Client: The target is the probable manganese-dependent inorganic pyrophosphatase of Listeria monocytogenes serovar 1/2a: MTKTLVFGHKNPDTDTICSAISYAELKKAQGADIEAVRLGELNSETAFVLDYFQVTAPRLVQTVANEVSEVALVDHNERQQSVDDIDDVTVTAVVDHHRIANFETSDPLYYRAEPVGCTTTILLKMFRENEVEVSKTVAGLMLSAIISDTLLFQSPTCTEEDKVAAQKLAQIADVDIQSYGMEMLKAGADVSKKTVAELLLDAKEFNMNDNKVEIAQINVVDVNDVLSRRAEVEALMTQNIVDKGLDLYLFVITNILTNDSVGIAIGSKTAVVEEAYGVKFVENQAPLKGVVSRKKQVVPILTDTFAK

The starting minibinder is: RSFDFRSPIFYFIWRLFQAWYEYYERRGNLSEEELKEKFREKMGHLFKSDEEFDDFFDYFMKHV

Folding the sequences together gives this model.
Amino acid sequence: MTKTLVFGHKNPDTDTICSAISYAELKKAQGADIEAVRLGELNSETAFVLDYFQVTAPRLVQTVANEVSEVALVDHNERQQSVDDIDDVTVTAVVDHHRIANFETSDPLYYRAEPVGCTTTILLKMFRENEVEVSKTVAGLMLSAIISDTLLFQSPTCTEEDKVAAQKLAQIADVDIQSYGMEMLKAGADVSKKTVAELLLDAKEFNMNDNKVEIAQINVVDVNDVLSRRAEVEALMTQNIVDKGLDLYLFVITNILTNDSVGIAIGSKTAVVEEAYGVKFVENQAPLKGVVSRKKQVVPILTDTFAK
Amino acid sequence: RSFDFRSPIFYFIWRLFQAWYEYYERRGNLSEEELKEKFREKMGHLFKSDEEFDDFFDYFMKHV
């Protein structure tokens, strides 16, 4: 049995990191040679969690085929969300709660898919099924993943299984769910500490007169929390243009105190934005005065402008 | 405006509103008034009063 790597998706969140660690601990207890790794920077919420439970972050990797022939996936399955060289290794296991798409294998694998709010909810059942004890530390990580994915049990994806799992994990971890959960979620709220990927996270793709347009939006109280990292933001936007074949990527940075926005636009069709709003981009940036709604003030106006 | 948009709790409630908005949008075509009542049922307890909830919901809907 060769060494295996286990990892969650690109642009990792608390579930994906904690699920990789927990899966590796389960498999090690069963005698596997396995290491949890990560495909990107930790966000501030996840960093808080790992610090709180004194857990070393998984090793950052860009590729896996240089190290192993076999991998396990947690918290994702789609090729586009996984490591870039995923096609060069054999996926032997998937544990996930997301839709299944853009995934195929040459051989049978262990595939566990359950319609629950968090991957660690599934993993807790796997620990029990294999008669492996969940340590205090691992229980804390698994609980944190559930709190994160379900937004303290209030999100539409939260199930009764998630709540039951969280109660069991909180007892093992000796953690007060409400006070710890709120402290954890607050640690993730600081825009100045978000990764660049997190700044662009709320993005939607549209077809406008056969042009591929991506529109991301973030609501802030201080636009400089985003603009101070503009070079990195533009670099990631440019990479996404190449990867997705976009004609336009527009990032709307809305100041919720003034209800004005700043737009960053990259691509071959930025002139359409200039026409639509009567602005000029200087160094990819333009004011979008009074623009606060992607659905009501950006999508319809750009769609109409592209149709001219 | 009664809600403190500068507090860290704002980002939690906004994230929660976004999650429920996407949920209902994907599953049907509720009127804004119907959506507001669904949101009150799910998240009204996060607010000090119905008036505070109404103000936040109306503000959120300006930004979708």

Consultant: Every structure and binding outcome here is computed rather than measured.

Client: The first step is Phe10Leu with Gln18Thr. Binder Phe10 rests on target Ile256, and Gln18 hydrogen-bonds to target Asp202. Would this variant lose grip?

Consultant: Yes, its predicted grip loosens, so the starting design remains our template. Neither new residue holds a contact, and binder Arg15 loses its salt bridge to target Glu45. The smaller side chains may not fill these sites.

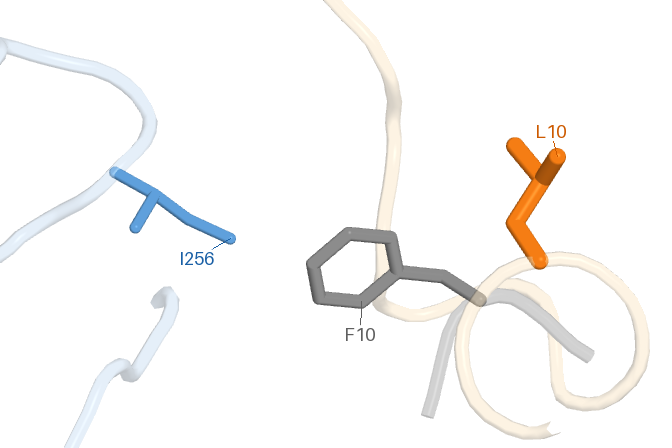
Phe10Leu beside Ile256, with the old side chain gray, the new one orange and target residues blue. These views use one predicted model apiece and draw its polar contacts as dashes; a bond that most other predictions lack is treated as absent in the text.

Client: Binder Phe12 touches target Leu151 and Leu185, while Val64 touches target Lys295 and makes backbone hydrogen bonds to it and Ser293. Does Phe12Met with Val64Ile enhance binding?

Consultant: No, predicted binding is essentially unaltered, and the template stays. Methionine meets target Met182, Leu185 and Lys186, and isoleucine keeps the backbone bonds. Both seem adequate hydrophobic substitutes.

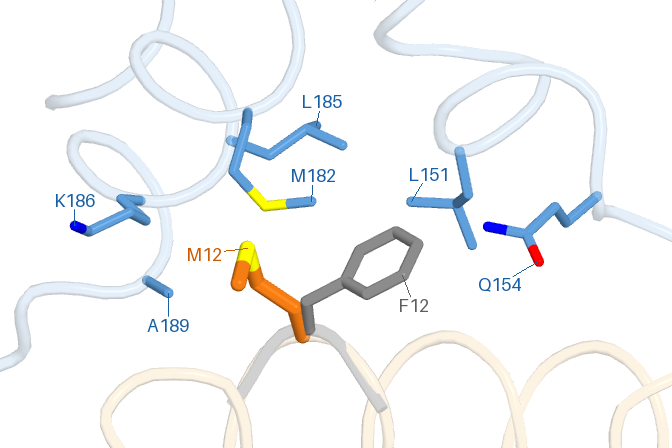
Phe12Met among target Leu151, Met182, Leu185 and Lys186.

Client: Binder Trp14 lies against target Asn219, and Leu16 against target Leu151, Gln154 and Ser155. What does Trp14Tyr with Leu16Tyr do to affinity?

Consultant: It sharply reduces predicted affinity, so both are dropped. No reliable bound arrangement emerges. Tyrosine might crowd the leucine's site, but either mutation could be responsible.

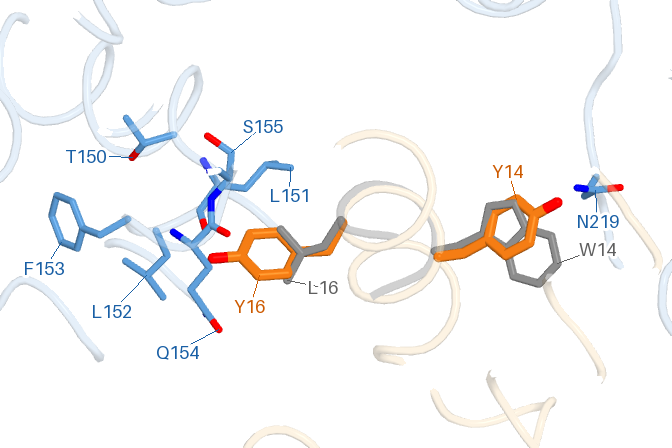
Trp14Tyr and Leu16Tyr overlaid on the template's pose, near target Leu151, Gln154, Ser155 and Asn219.

Client: Binder Tyr23 touches target Pro156. Does Tyr23Trp, again with Val64Ile beside target Ser293 and Lys295, make it bind better?

Consultant: No, modelled binding stays about the same, and neither is kept. Tryptophan still covers the proline, as aromatic rings often do. Isoleucine retains only the Ser293 bond.

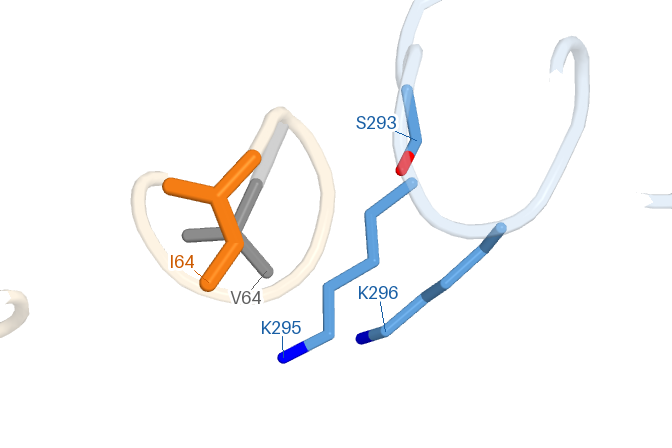
Val64Ile beside target Ser293, Lys295 and Lys296.

Client: Binder Ala19 also touches target Pro156, and Met61's backbone bonds to target Lys296. Would Ala19Glu with Met61Leu loosen the grip?

Consultant: No, the predicted grip is similar, and the template stands. Glutamate reaches target Leu151 instead. Leucine preserves the backbone bond, which probably needs no particular side chain.

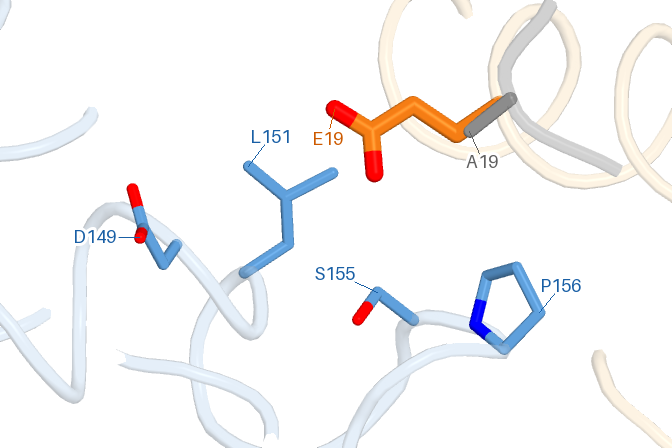
Ala19Glu near target Leu151, Ser155 and Pro156.

Client: Binder Tyr21 hydrogen-bonds to target Lys295, and Glu22 grazes target Lys204. Does Tyr21Lys with Glu22Arg enhance binding?

Consultant: No, it greatly reduces predicted binding and is discarded. Neither newcomer holds a contact, and binder Glu25 loses its salt bridge to Lys295. The target's lysines probably repel the added positive charges.

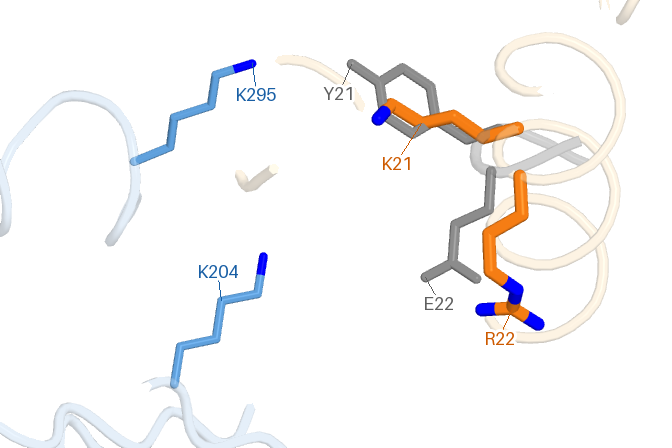
Tyr21Lys and Glu22Arg near target Lys204 and Lys295.

Client: What does Phe10Met with Val64Asn do to affinity, given that the originals contact target Ile256, Ser293 and Lys295?

Consultant: It lowers predicted affinity, so the template holds. Methionine loses Ile256, and asparagine only brushes the target loop that valine bonded to. Either loss could matter.

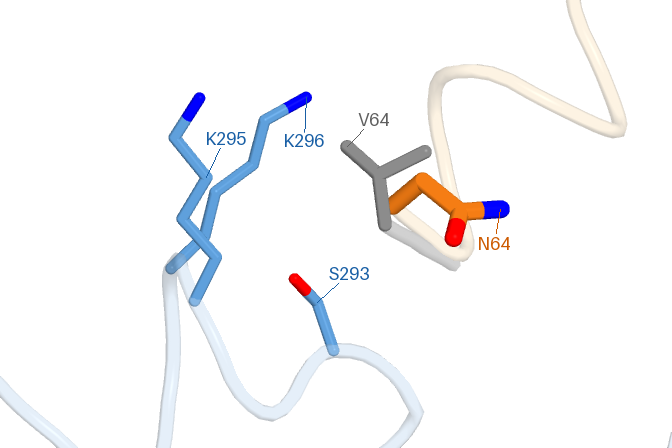
Val64Asn beside target Ser293, Lys295 and Lys296.

Client: Binder Tyr11 rests on target Ala189 and Val191. Does Tyr11Phe bind better, paired with Phe10Leu at target Ile256?

Consultant: No, it is predicted to bind worse and is set aside. Phe11 shifts onto Ile256, which Leu10 leaves. In each Phe10 variant so far, binder Trp14 also separates from target Asn219, suggesting that Phe10 helps seat the first helix, though it has not changed alone.

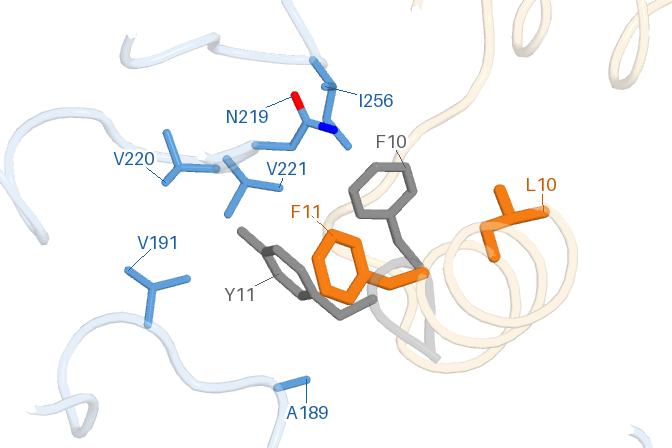
Tyr11Phe and Phe10Leu near target Ala189, Val191 and Ile256.

Client: Binder Ile13 has no lasting target contact, while Tyr59, in the third helix, hydrogen-bonds to target Asn259 and the Ile256 backbone. Would Ile13Leu with Tyr59Ser lose grip?

Consultant: No, its predicted grip tightens, and it becomes the template. Neither new residue holds the target, but binder Phe10, Tyr11 and His63 gain contacts with target Val221, Val220 and Ile256, respectively. The binder may settle differently, though the contacts don't reveal which mutation helps.

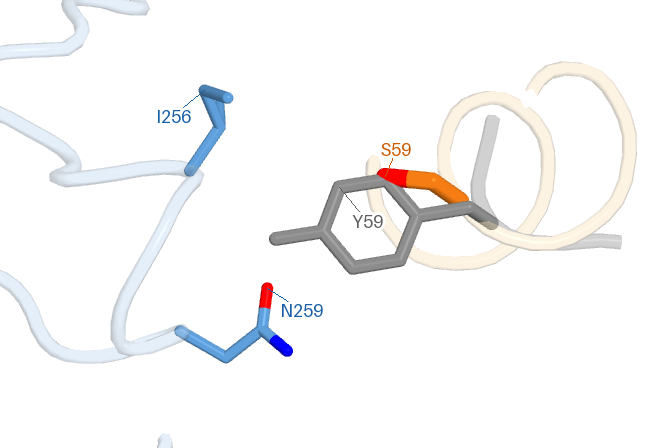
Tyr59Ser beside target Ile256 and Asn259.

Client: Binder Phe5 now touches target Ile256 and Leu257, and Glu25 pairs with target Lys295. Does Phe5His with Glu25Arg enhance binding?

Consultant: No, computed binding falls, and neither is kept. Histidine holds only Leu257, and the salt bridge disappears. Poorer hydrophobic packing or repulsion from the lysine could explain it.

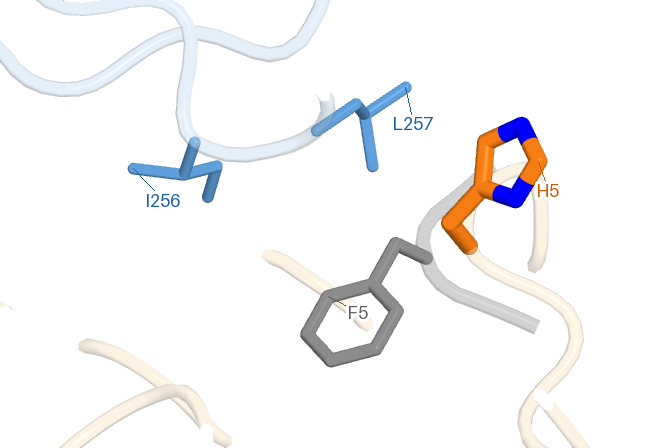
Phe5His beside target Ile256 and Leu257.

Client: Binder Arg1 skims target Ile256, Leu257 and Asn259, and Val64's backbone bonds to target Ser293. What does Arg1Glu with Val64Leu do to affinity?

Consultant: It leaves predicted affinity about level, and the template unchanged. Glutamate has no stable partner, while leucine keeps Ser293 and adds a backbone bond to target Lys295. Binder Glu25 loses its salt bridge, so gains and losses may cancel.

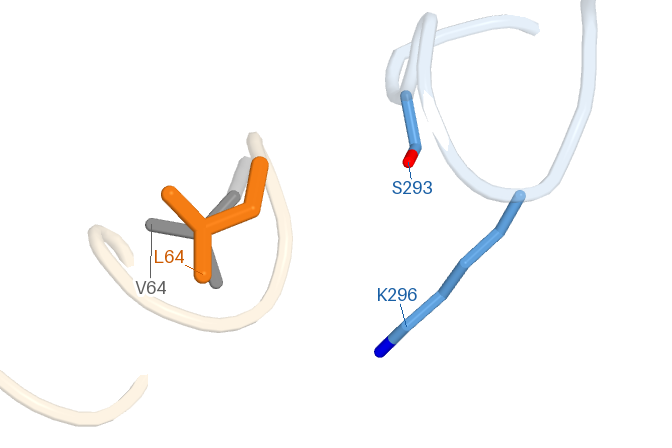
Val64Leu beside target Ser293 and Lys296.

Client: Binder Phe12 sits on target Leu151 and Leu185, and Ser59 lacks a steady contact. Does Phe12Trp with Ser59Phe make it bind better?

Consultant: Yes, predicted binding goes up, making this the template. Tryptophan keeps both leucines, adds target Gln154 and Met182, and hydrogen-bonds to the Leu151 backbone, which phenylalanine's ring cannot do. Phe59 covers target Ile256. Fuller packing at either site plausibly contributes.

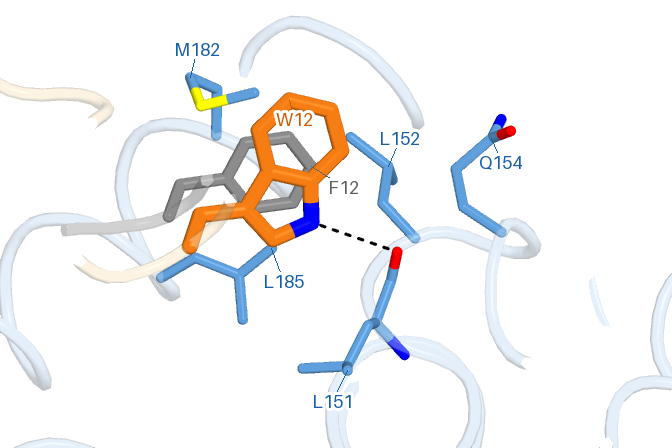
Phe12Trp among target Leu151, Gln154, Met182 and Leu185.

Client: Binder Phe39, in the second helix, has no regular target contact, and Val64 still bonds to target Ser293. Would Phe39Ile with Val64Gln lose grip?

Consultant: Yes, the modelled grip loosens, so both are dropped. Glutamine trades Ser293 for a backbone bond to target Lys295. Ile39 stays off the interface, but might disturb the binder's own packing.

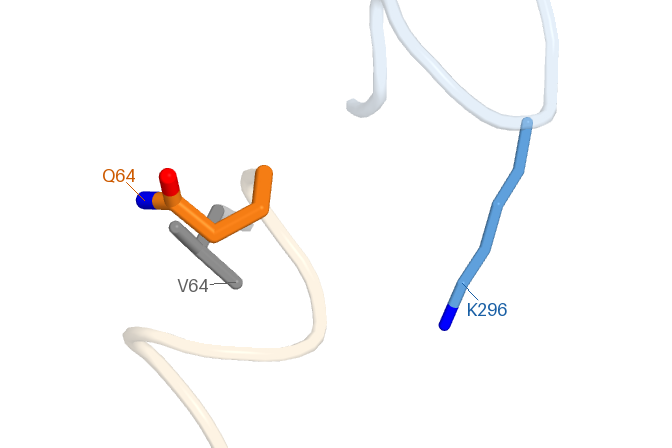
Val64Gln beside target Lys296.

Client: Binder Ile9 grazes target Met182 and Lys186. Does Ile9Ser enhance binding alongside Val64Gln at that same Ser293 contact?

Consultant: No, it reduces predicted binding, and the template stays. Serine still grazes Met182 and the Ser293 bond survives, so the contacts explain little.

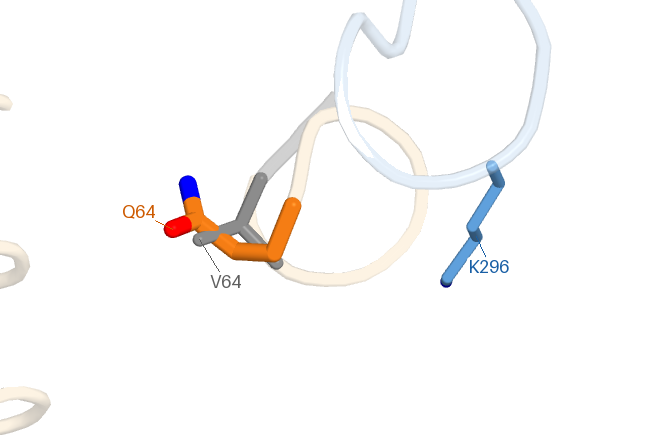
Val64Gln, from the variant with Ile9Ser, near target Lys296.

Client: Binder Glu25 forms a salt bridge with target Lys295, and Phe59 rests on target Ile256. What does Glu25Lys with Phe59Leu do to affinity?

Consultant: It reduces expected affinity, so we keep the template. The salt bridge is gone, binder Tyr21 also lets go of Lys295, and leucine only skims target Ile256 and Asn259. Charge repulsion, thinner packing or both may be responsible.

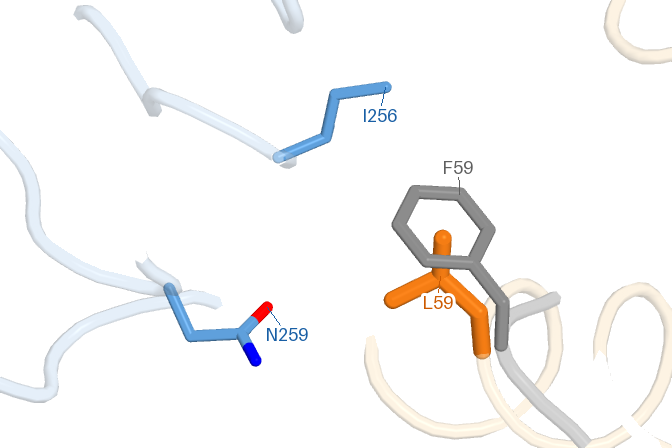
Phe59Leu beside target Ile256 and Asn259.

Client: Binder Lys62 brushes target Val292, Ser293 and Lys296, near Val64's bond to Ser293. Does Lys62Ala with Val64Gln make it bind better?

Consultant: No, it is predicted to bind worse, and neither is kept. Glutamine's backbone bonds to target Ser293 and Lys295, but binder Met61 and Ala62 lose target Lys296. Each Val64Gln pairing so far fares worse, which casts suspicion on glutamine without isolating it.

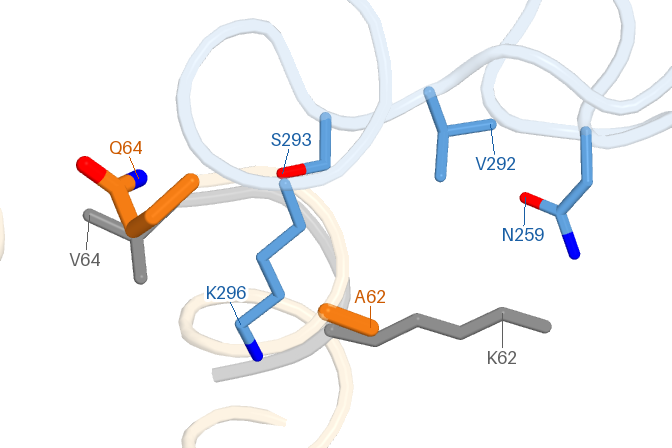
Val64Gln and Lys62Ala near target Val292, Ser293 and Lys296.

Client: Binder Leu16 lies against target Leu151 and Gln154, and Tyr23 against target Pro156. Would Leu16Gln with Tyr23Ile lose grip?

Consultant: Yes, its predicted grip loosens greatly, and both are dropped. The new residues keep those partners, but binder Trp12, Arg15 and His45 lose target Met182, Glu45 and Gln154, respectively. A polar group against Leu151, or losing the ring over Pro156, may unsettle this patch.

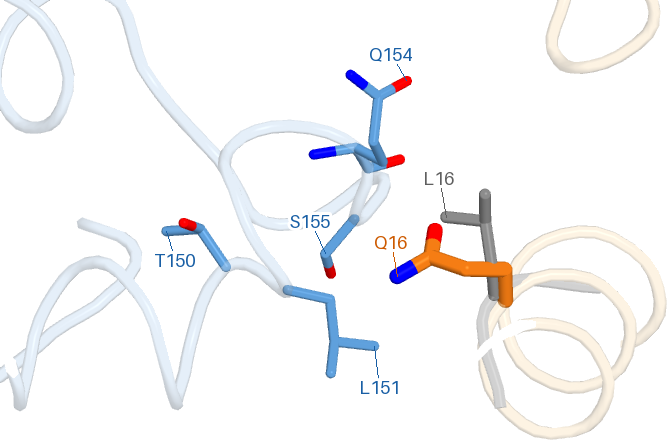
Leu16Gln among target Leu151, Gln154 and Ser155.

Client: Which design is best overall?

Consultant: The one carrying Phe12Trp, Ile13Leu and Tyr59Phe, the last reached by way of serine. It is predicted to bind far better than the start, with a confidently modelled interface. Its sequence is: RSFDFRSPIFYWLWRLFQAWYEYYERRGNLSEEELKEKFREKMGHLFKSDEEFDDFFDFFMKHV

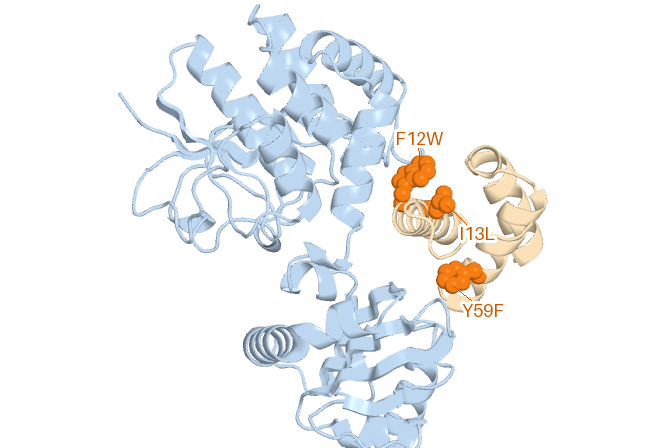
The final complex, with the target pale blue, the binder pale orange and the side chains that differ from the start as orange spheres.

Client: What does this target want from a binder?

Consultant: The predictions favor a first helix rich in aromatic and hydrophobic side chains: Phe10 on target Ile256, Tyr11 on target Ala189 and Val191, Trp12 and Leu16 around target Leu151, and rings at 20 and 23 over target Pro156. Around these, binder Arg15 pairs with target Glu45, Gln18 with target Asp202, and Tyr21 and Glu25 with target Lys295. At the binder's far end, they favor Phe59 against target Ile256 and an aliphatic residue at 64.

They disfavor positive charge at binder positions 21, 22 and 25, losing the ring at 10, tyrosine or glutamine at 16, and amide side chains at 64. Because the mutations come in pairs, each single-position preference remains an inference.